Reading the interface of a minibinder against PqqA binding protein

Our starting design is an 88-residue minibinder, mostly helical, that lays its opening strand alongside a strand of the target and rests its second helix on the neighbouring surface. The target is the PqqA binding protein of Alphaproteobacteria. Every structure and effect on binding here is a model's presumably reasonable guess, not a measurement.

Target sequence: MTAIAAVDTVPAFNRGFRLRHDPVRQAWVVLAPERLFLLDEPAVEILKLVDGVRSVPAIVDALAIRYDAPREAIAADVEAMLRDLADKGAIRL

Starting design: MEIRMTREEIAELGVEMVRRPGTKELALDYLRTYVDDGREREAEELAEALLREAMRLGDREMQEALLTFYAGDRERADRVYRRVIASQ

A model of the two together, with the target as the first chain:
């Protein structure tokens, strides 16, 4: 298994997937044709940084500056969540 | 958590977004996901449902937003409008 925190990994949403706030559900979601992904708060904060420009290390660095959590713990959470959404087809790595 | 929806549930979700004052921009975002995914026929069907509801509500701002959604594709915008009118 290759670590997705490698410097050259830049995550992006696949075509047809959009991160949006759903005021009916009062929650952030990823919208897609015929699909909707409900997100918890940690996932929302990670996905707000997925812009097709920031590398995974840059996403981790941004979260580490904002939160006083150990960088290694933040990196593990980011990598696990991005891998899960990539497996579901929402993002590409 | 992933939620999958039927074709009917998809249209109803979009219509509910148009009905509620705080969710109309979300309706356009939802429509955009279909266009971005290359689902042009499904996108037109959804756009027709959204436009029909905007017309029923007398919501001119939403009608204009839907007609300009296809800015640069006048033929598609006109086709959606004509289909809605024909179904009245």

Binder residues Met1, Ile3 and Met5 make backbone hydrogen bonds with target Leu38, Leu36 and Glu34, respectively. The binder's second helix covers target Leu31 to Pro33 and offers acidic side chains to target Arg18 and Arg20. Each mutant is made from, and compared with, the best design so far, which we call the template.

Binder Tyr34 rests against target Pro33 and hydrogen-bonds to the backbone of target Glu34. Can you tell me whether tyrosine 34 to glycine weakens or strengthens the modelled grip?

Prediction: It weakens it. The mutant has no reliable placement on the target. Glycine removes the ring and hydroxyl and may also loosen the helix.

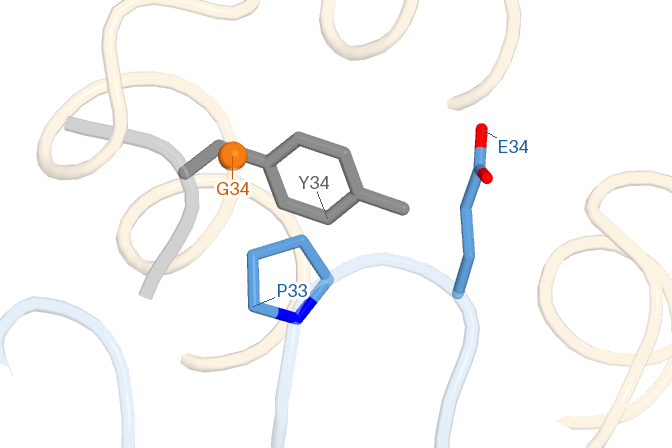
Tyrosine 34 to glycine, with the old side chain gray, the new residue orange, and target Pro33 and Glu34 blue. Here and below, any dashes link polar atoms that lie close in one sampled model; a bond that most other predictions lack is treated as absent in the text.

Binder Asp29, in the second helix, forms salt bridges with target Arg18 and Arg20, while binder Glu61, in the fourth, has no steady contact. Should we prioritize aspartate 29 to glutamate with glutamate 61 to aspartate?

Prediction: No, expected binding falls. The pose becomes uncertain. Both charges are preserved, so side-chain reach may matter, though neither mutation is tested alone.

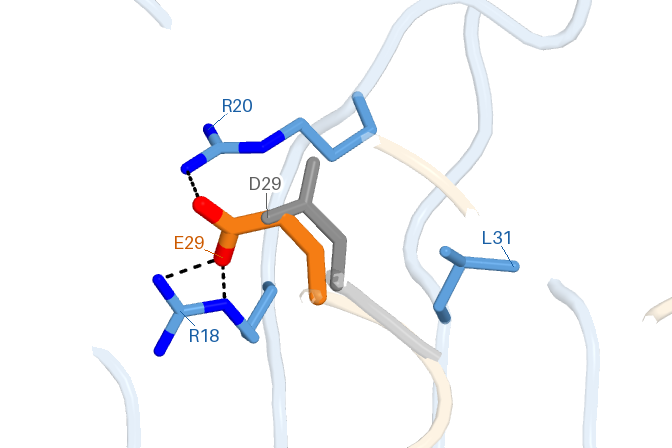
Aspartate 29 to glutamate, beside target Arg18, Arg20 and Leu31.

On the binder's strand, Glu2 pairs with target Arg35 and leans on target Phe37. After glutamate 2 to histidine, is the design predicted to bind more or less avidly?

Prediction: Less avidly, it seems. No dependable complex emerges. Histidine is mostly neutral and probably cannot replace the salt bridge.

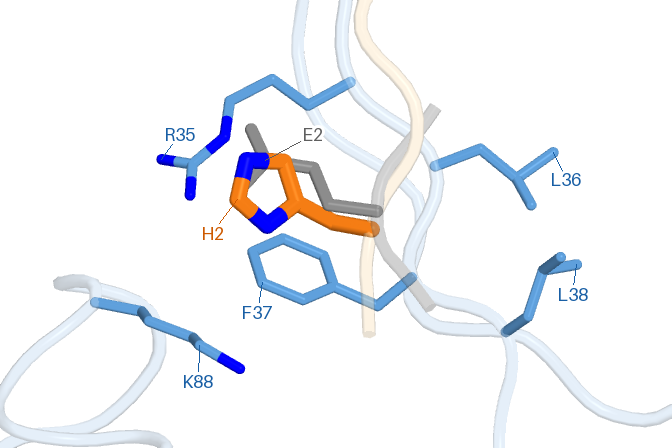
Glutamate 2 to histidine, near target Arg35, Phe37 and Lys88.

Binder Arg4 lies against target Arg35 despite their like charges, and binder Arg39, in a loop, touches target Pro33 and forms a salt bridge with target Glu34. Do arginine 4 to serine and arginine 39 to phenylalanine together make a stronger predicted binder?

Prediction: No, a weaker one. Its position is unresolved. Losing the salt bridge may outweigh any relief from repulsion, but we cannot separate the effects.

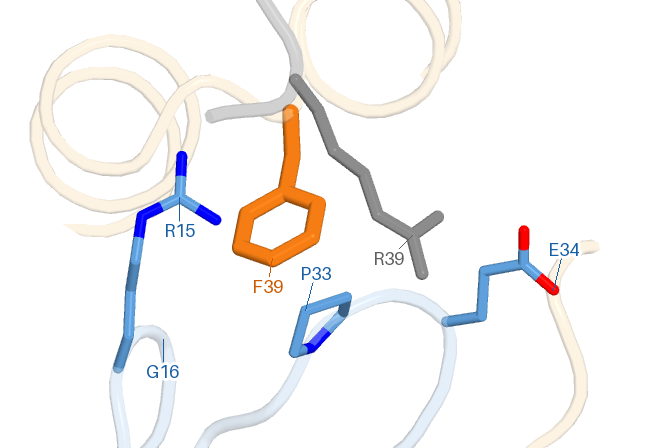
Arginine 39 to phenylalanine, with target Arg15, Gly16, Pro33 and Glu34.

Thr33, on the binder's second helix, nestles among target Gly16, Arg18, Leu31, Ala32 and Pro33. Does computed binding survive threonine 33 to alanine intact?

Prediction: No, it weakens. The model cannot place this mutant with confidence. Alanine is presumably too small to fill the space threonine occupies.

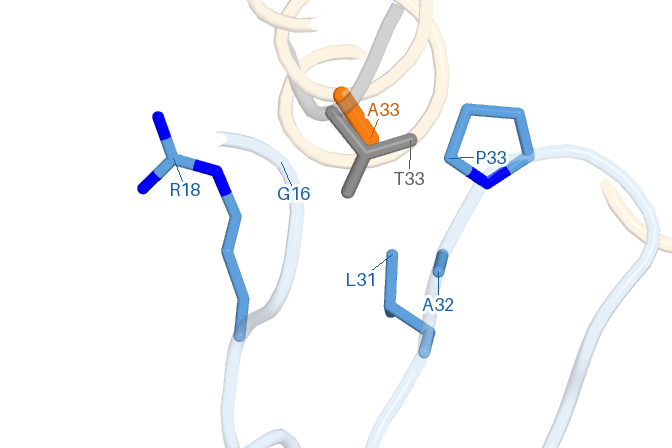
Threonine 33 to alanine, among target Gly16, Arg18, Leu31, Ala32 and Pro33.

Back on the strand, binder Ile3 contacts target Leu36 and Leu38, while binder Arg4 meets target Arg35. Would you expect isoleucine 3 to phenylalanine with arginine 4 to tyrosine to weaken or strengthen the grip?

Prediction: The pair weakens it. We get no trustworthy pose. Isoleucine suits strands, and a ring may fit less well here, although either mutation could be responsible.

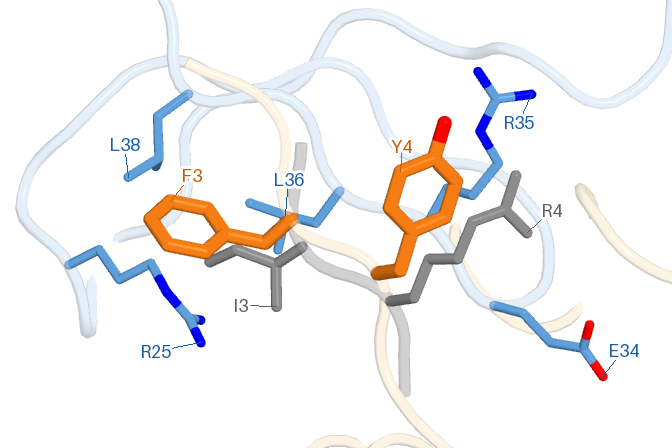
Isoleucine 3 to phenylalanine and arginine 4 to tyrosine, facing target Arg35, Leu36 and Leu38.

Recall that binder Glu2 pairs with target Arg35, and binder Tyr34 engages target Pro33 and Glu34. Should glutamate 2 to arginine with tyrosine 34 to arginine be a priority?

Prediction: No, modelled binding drops. The docking is doubtful. Repulsion from target Arg35 and loss of the aromatic ring are both plausible causes.

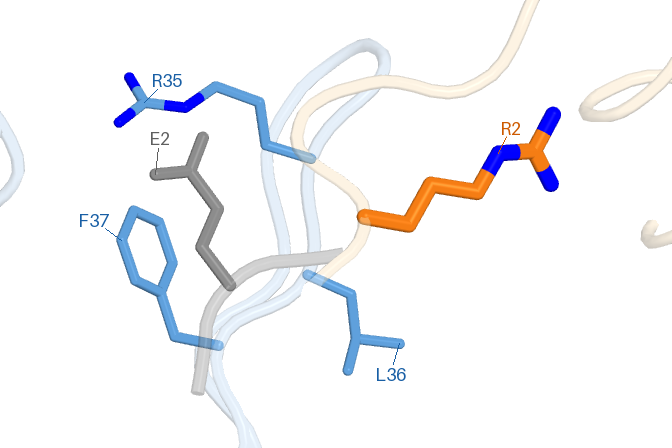
Glutamate 2 to arginine, laid onto the template's pose beside target Arg35, Leu36 and Phe37.

Now take binder Ile3 alone, against target Leu36 and Leu38. After isoleucine 3 to aspartate, should we expect more or less avid binding?

Prediction: Less avid, apparently. No convincing arrangement is found. A charge is probably unwelcome beside these leucines, and aspartate is also a poor strand former.

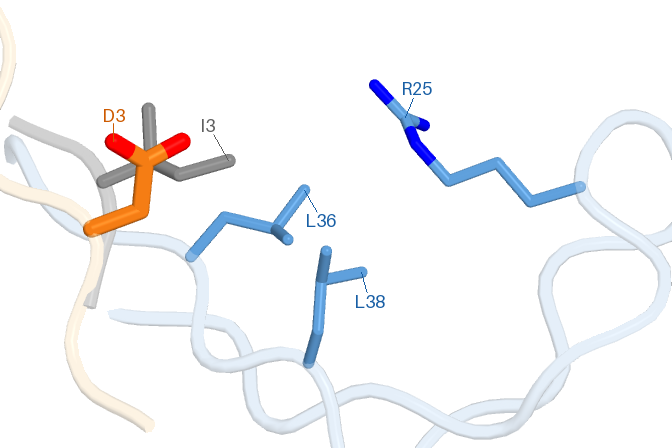
Isoleucine 3 to aspartate, with target Arg25, Leu36 and Leu38.

Glutamate reaches farther than aspartate from that same leucine-facing position. Is the isoleucine 3 to glutamate mutant predicted to be a stronger binder than the template?

Prediction: No, it is weaker. Again the pose is uncertain. Both acids lose ground, which suggests that this position needs nonpolar packing.

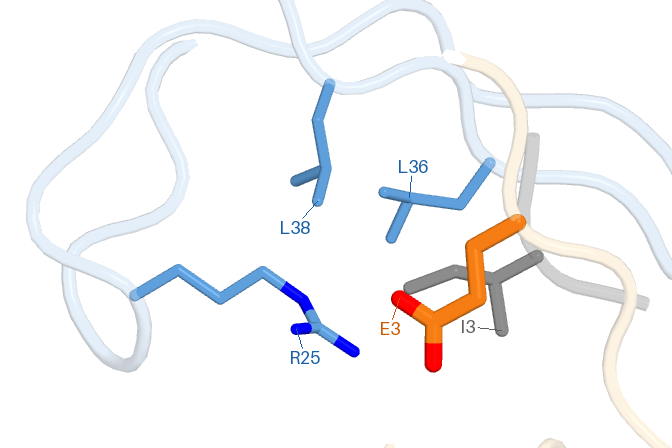
Isoleucine 3 to glutamate, with target Arg25, Leu36 and Leu38.

Binder Asp37, late in the second helix, touches target Pro33. Does predicted binding come through aspartate 37 to leucine intact?

Prediction: No, it weakens, and the starting design remains the template. Leucine may be awkwardly bulky here, but without a reliable pose the contacts cannot tell us.

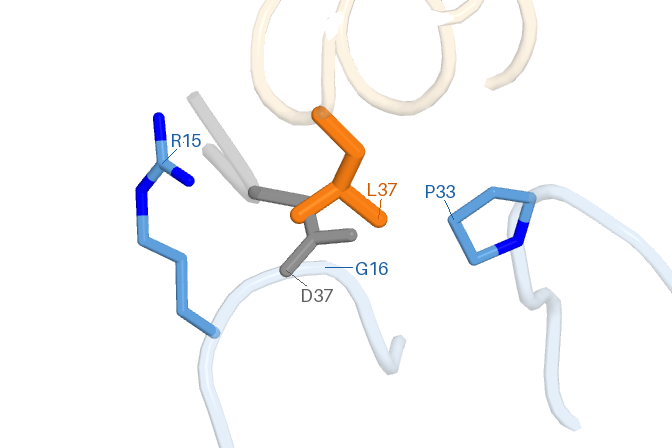
Aspartate 37 to leucine, near target Arg15, Gly16 and Pro33.

Binder Met5, in the loop after the strand, bonds through its backbone to target Glu34, and binder Asp37 adjoins target Pro33. Does methionine 5 to leucine with aspartate 37 to alanine weaken or strengthen the computed grip?

Prediction: It strengthens it, and this mutant becomes the template. Binder Leu5 keeps the backbone bond, while Ala37 only grazes target Gly16 and Pro33. Binder Tyr34 gains packing and a hydrogen bond with target Glu34, and binder Leu26 loses touch with target Arg20. A small, neutral residue at 37 may let the helix settle, but neither mutation earns the credit alone.

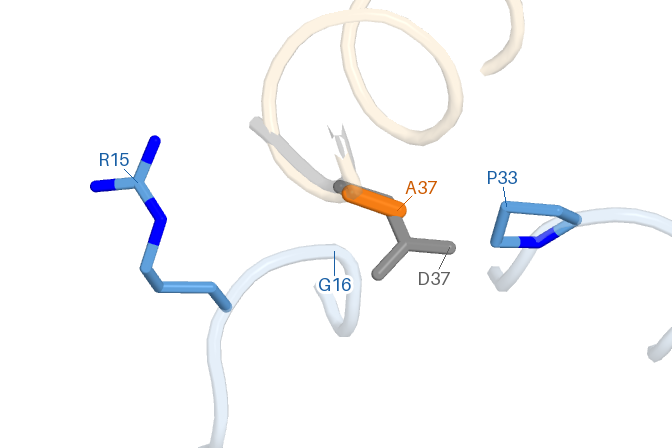
Aspartate 37 to alanine, near target Arg15, Gly16 and Pro33.

Binder Tyr34 now presses on target Pro33 and Glu34, hydrogen-bonding to the latter's backbone and side chain. Should we prioritize tyrosine 34 to glutamine?

Prediction: No, expected binding falls. The placement becomes unreliable. Glutamine can still form hydrogen bonds, so the ring's shape and reach probably matter.

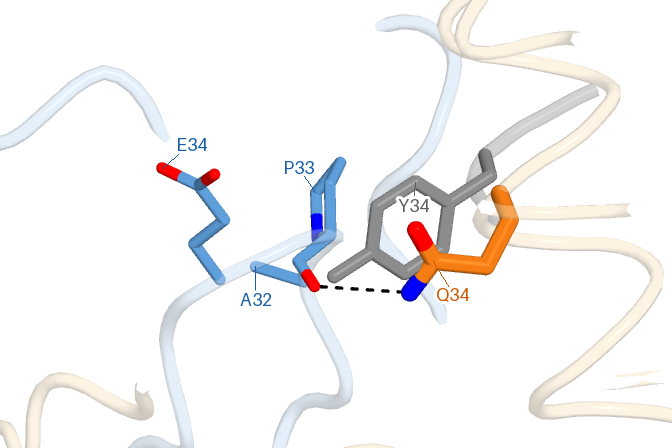
Tyrosine 34 to glutamine, beside target Ala32, Pro33 and Glu34.

Binder Leu5 engages target Glu34 only through the backbone. After leucine 5 to tyrosine, does the modelled design bind more or less avidly?

Prediction: Far more avidly, it seems, and we carry this mutation forward. Binder Tyr5 retains the backbone bond and also packs against target Glu34, as binder Arg7 now does. The broad ring likely adds contact surface where the paired strands end.

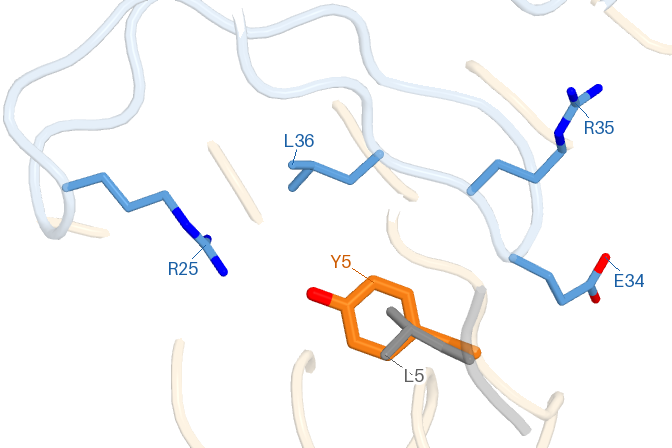
Leucine 5 to tyrosine, with target Arg25, Glu34, Arg35 and Leu36.

Binder Thr23, in a loop, brushes target Pro23 and Val24, while binder Tyr30, in the second helix, covers target Leu31. Does threonine 23 to arginine with tyrosine 30 to valine give a stronger predicted binder?

Prediction: No, a weaker one. Binder Arg23 settles against target Val24, but Val30 scarcely reaches target Leu31. The new loop contact may not repay the lost hydrophobic packing.

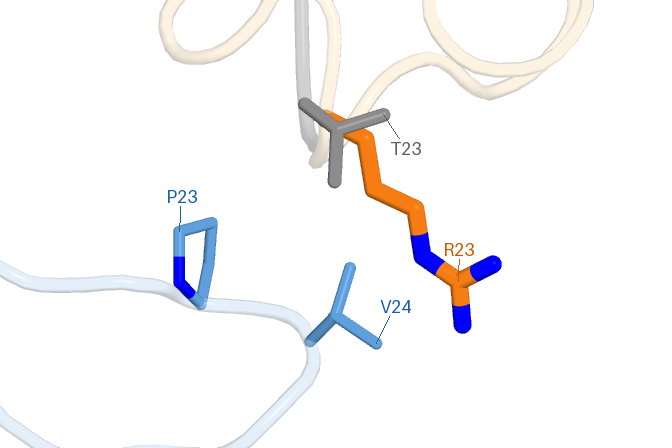
Threonine 23 to arginine, beside target Pro23 and Val24.

In this template, binder Ile3 bonds to the backbone of target Leu36 and touches target Leu38, and binder Thr33 still sits among target Gly16, Arg18 and Leu31 to Pro33. Does computed binding survive isoleucine 3 to tryptophan with threonine 33 to glutamine?

Prediction: No, it weakens greatly. No credible pose remains. Both replacements are larger, and either or both may crowd a snug site.

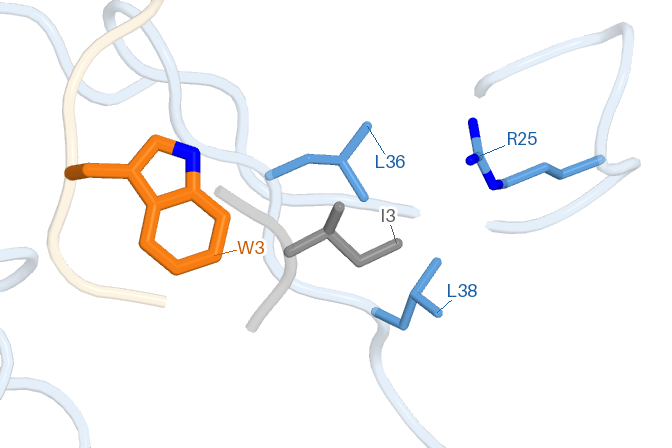
Isoleucine 3 to tryptophan, laid onto the template's pose near target Arg25, Leu36 and Leu38.

Ile10, in the binder's first helix, lies against target Glu34. Can you say whether isoleucine 10 to alanine weakens or strengthens the modelled grip?

Prediction: It strengthens it, giving us a new template. Binder Ala10 still touches target Glu34, binder Tyr5 gains contact with target Arg35, and the charge of binder Arg32 no longer sits close to that of target Arg18. Perhaps the smaller side chain lets the surfaces seat more comfortably.

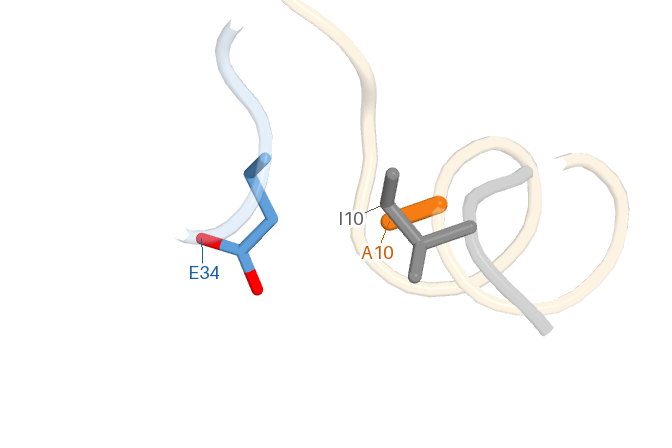
Isoleucine 10 to alanine, beside target Glu34.

Binder Ile3 still contacts target Leu38, and binder Arg4 still lies near the like charge of target Arg35. Should we prioritize isoleucine 3 to tryptophan with arginine 4 to aspartate?

Prediction: No, expected binding falls sharply. Binder Trp3 keeps the backbone bond but rests on target Leu36 instead of Leu38. Binder Asp4 only skims target Glu34 and Arg35, forming no salt bridge, and binder Tyr5 loses target Arg35. Tryptophan appears in both large losses, which makes its bulk a suspect, though it is never tested alone.

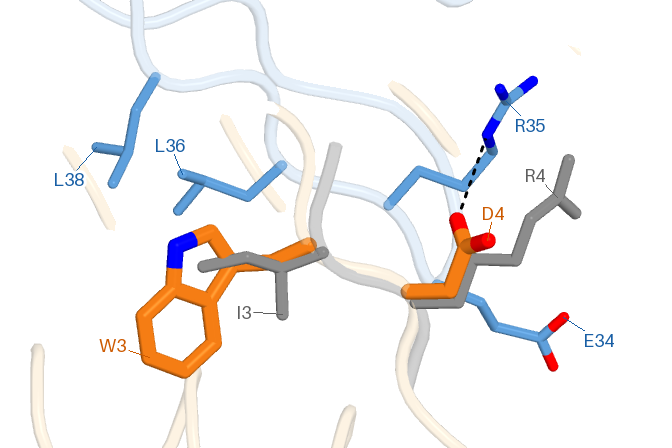
Isoleucine 3 to tryptophan and arginine 4 to aspartate, facing target Glu34, Arg35, Leu36 and Leu38.

The best design overall carries methionine 5 to tyrosine, isoleucine 10 to alanine and aspartate 37 to alanine. It is predicted to bind far better than the start, with a confidently modelled interface.

Final design: MEIRYTREEAAELGVEMVRRPGTKELALDYLRTYVDAGREREAEELAEALLREAMRLGDREMQEALLTFYAGDRERADRVYRRVIASQ

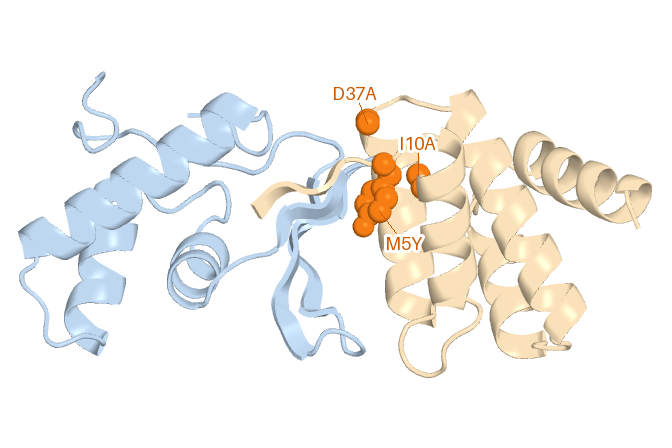
The final complex, with the target pale blue, the binder pale orange and the side chains that differ from the start as orange spheres.

So what does this target want from a binder? The predictions favor backbone pairing along target Glu34 to Leu38. On that stretch of the binder, they favor an acid at position 2 for target Arg35, isoleucine at 3 for the target's leucines, and tyrosine at 5 to cover target Glu34 and Arg35. Binder Arg4 stays despite its charge, although it is only ever replaced alongside another mutation.

On the binder's second helix, the predictions favor compact Thr33 and aromatic, hydrogen-bonding Tyr34. Paired mutations suggest, less directly, keeping binder Asp29 for target Arg18 and Arg20, binder Tyr30 for target Leu31, and the binder's loop residue Arg39 for target Glu34. Alanine is favored at binder position 10 and, less certainly, at 37. In the binder, the predictions advise against acids at 3, leucine at 37, shrinking Thr33, and giving up the acid at 2 or the ring at 34, and probably also against large rings at 3.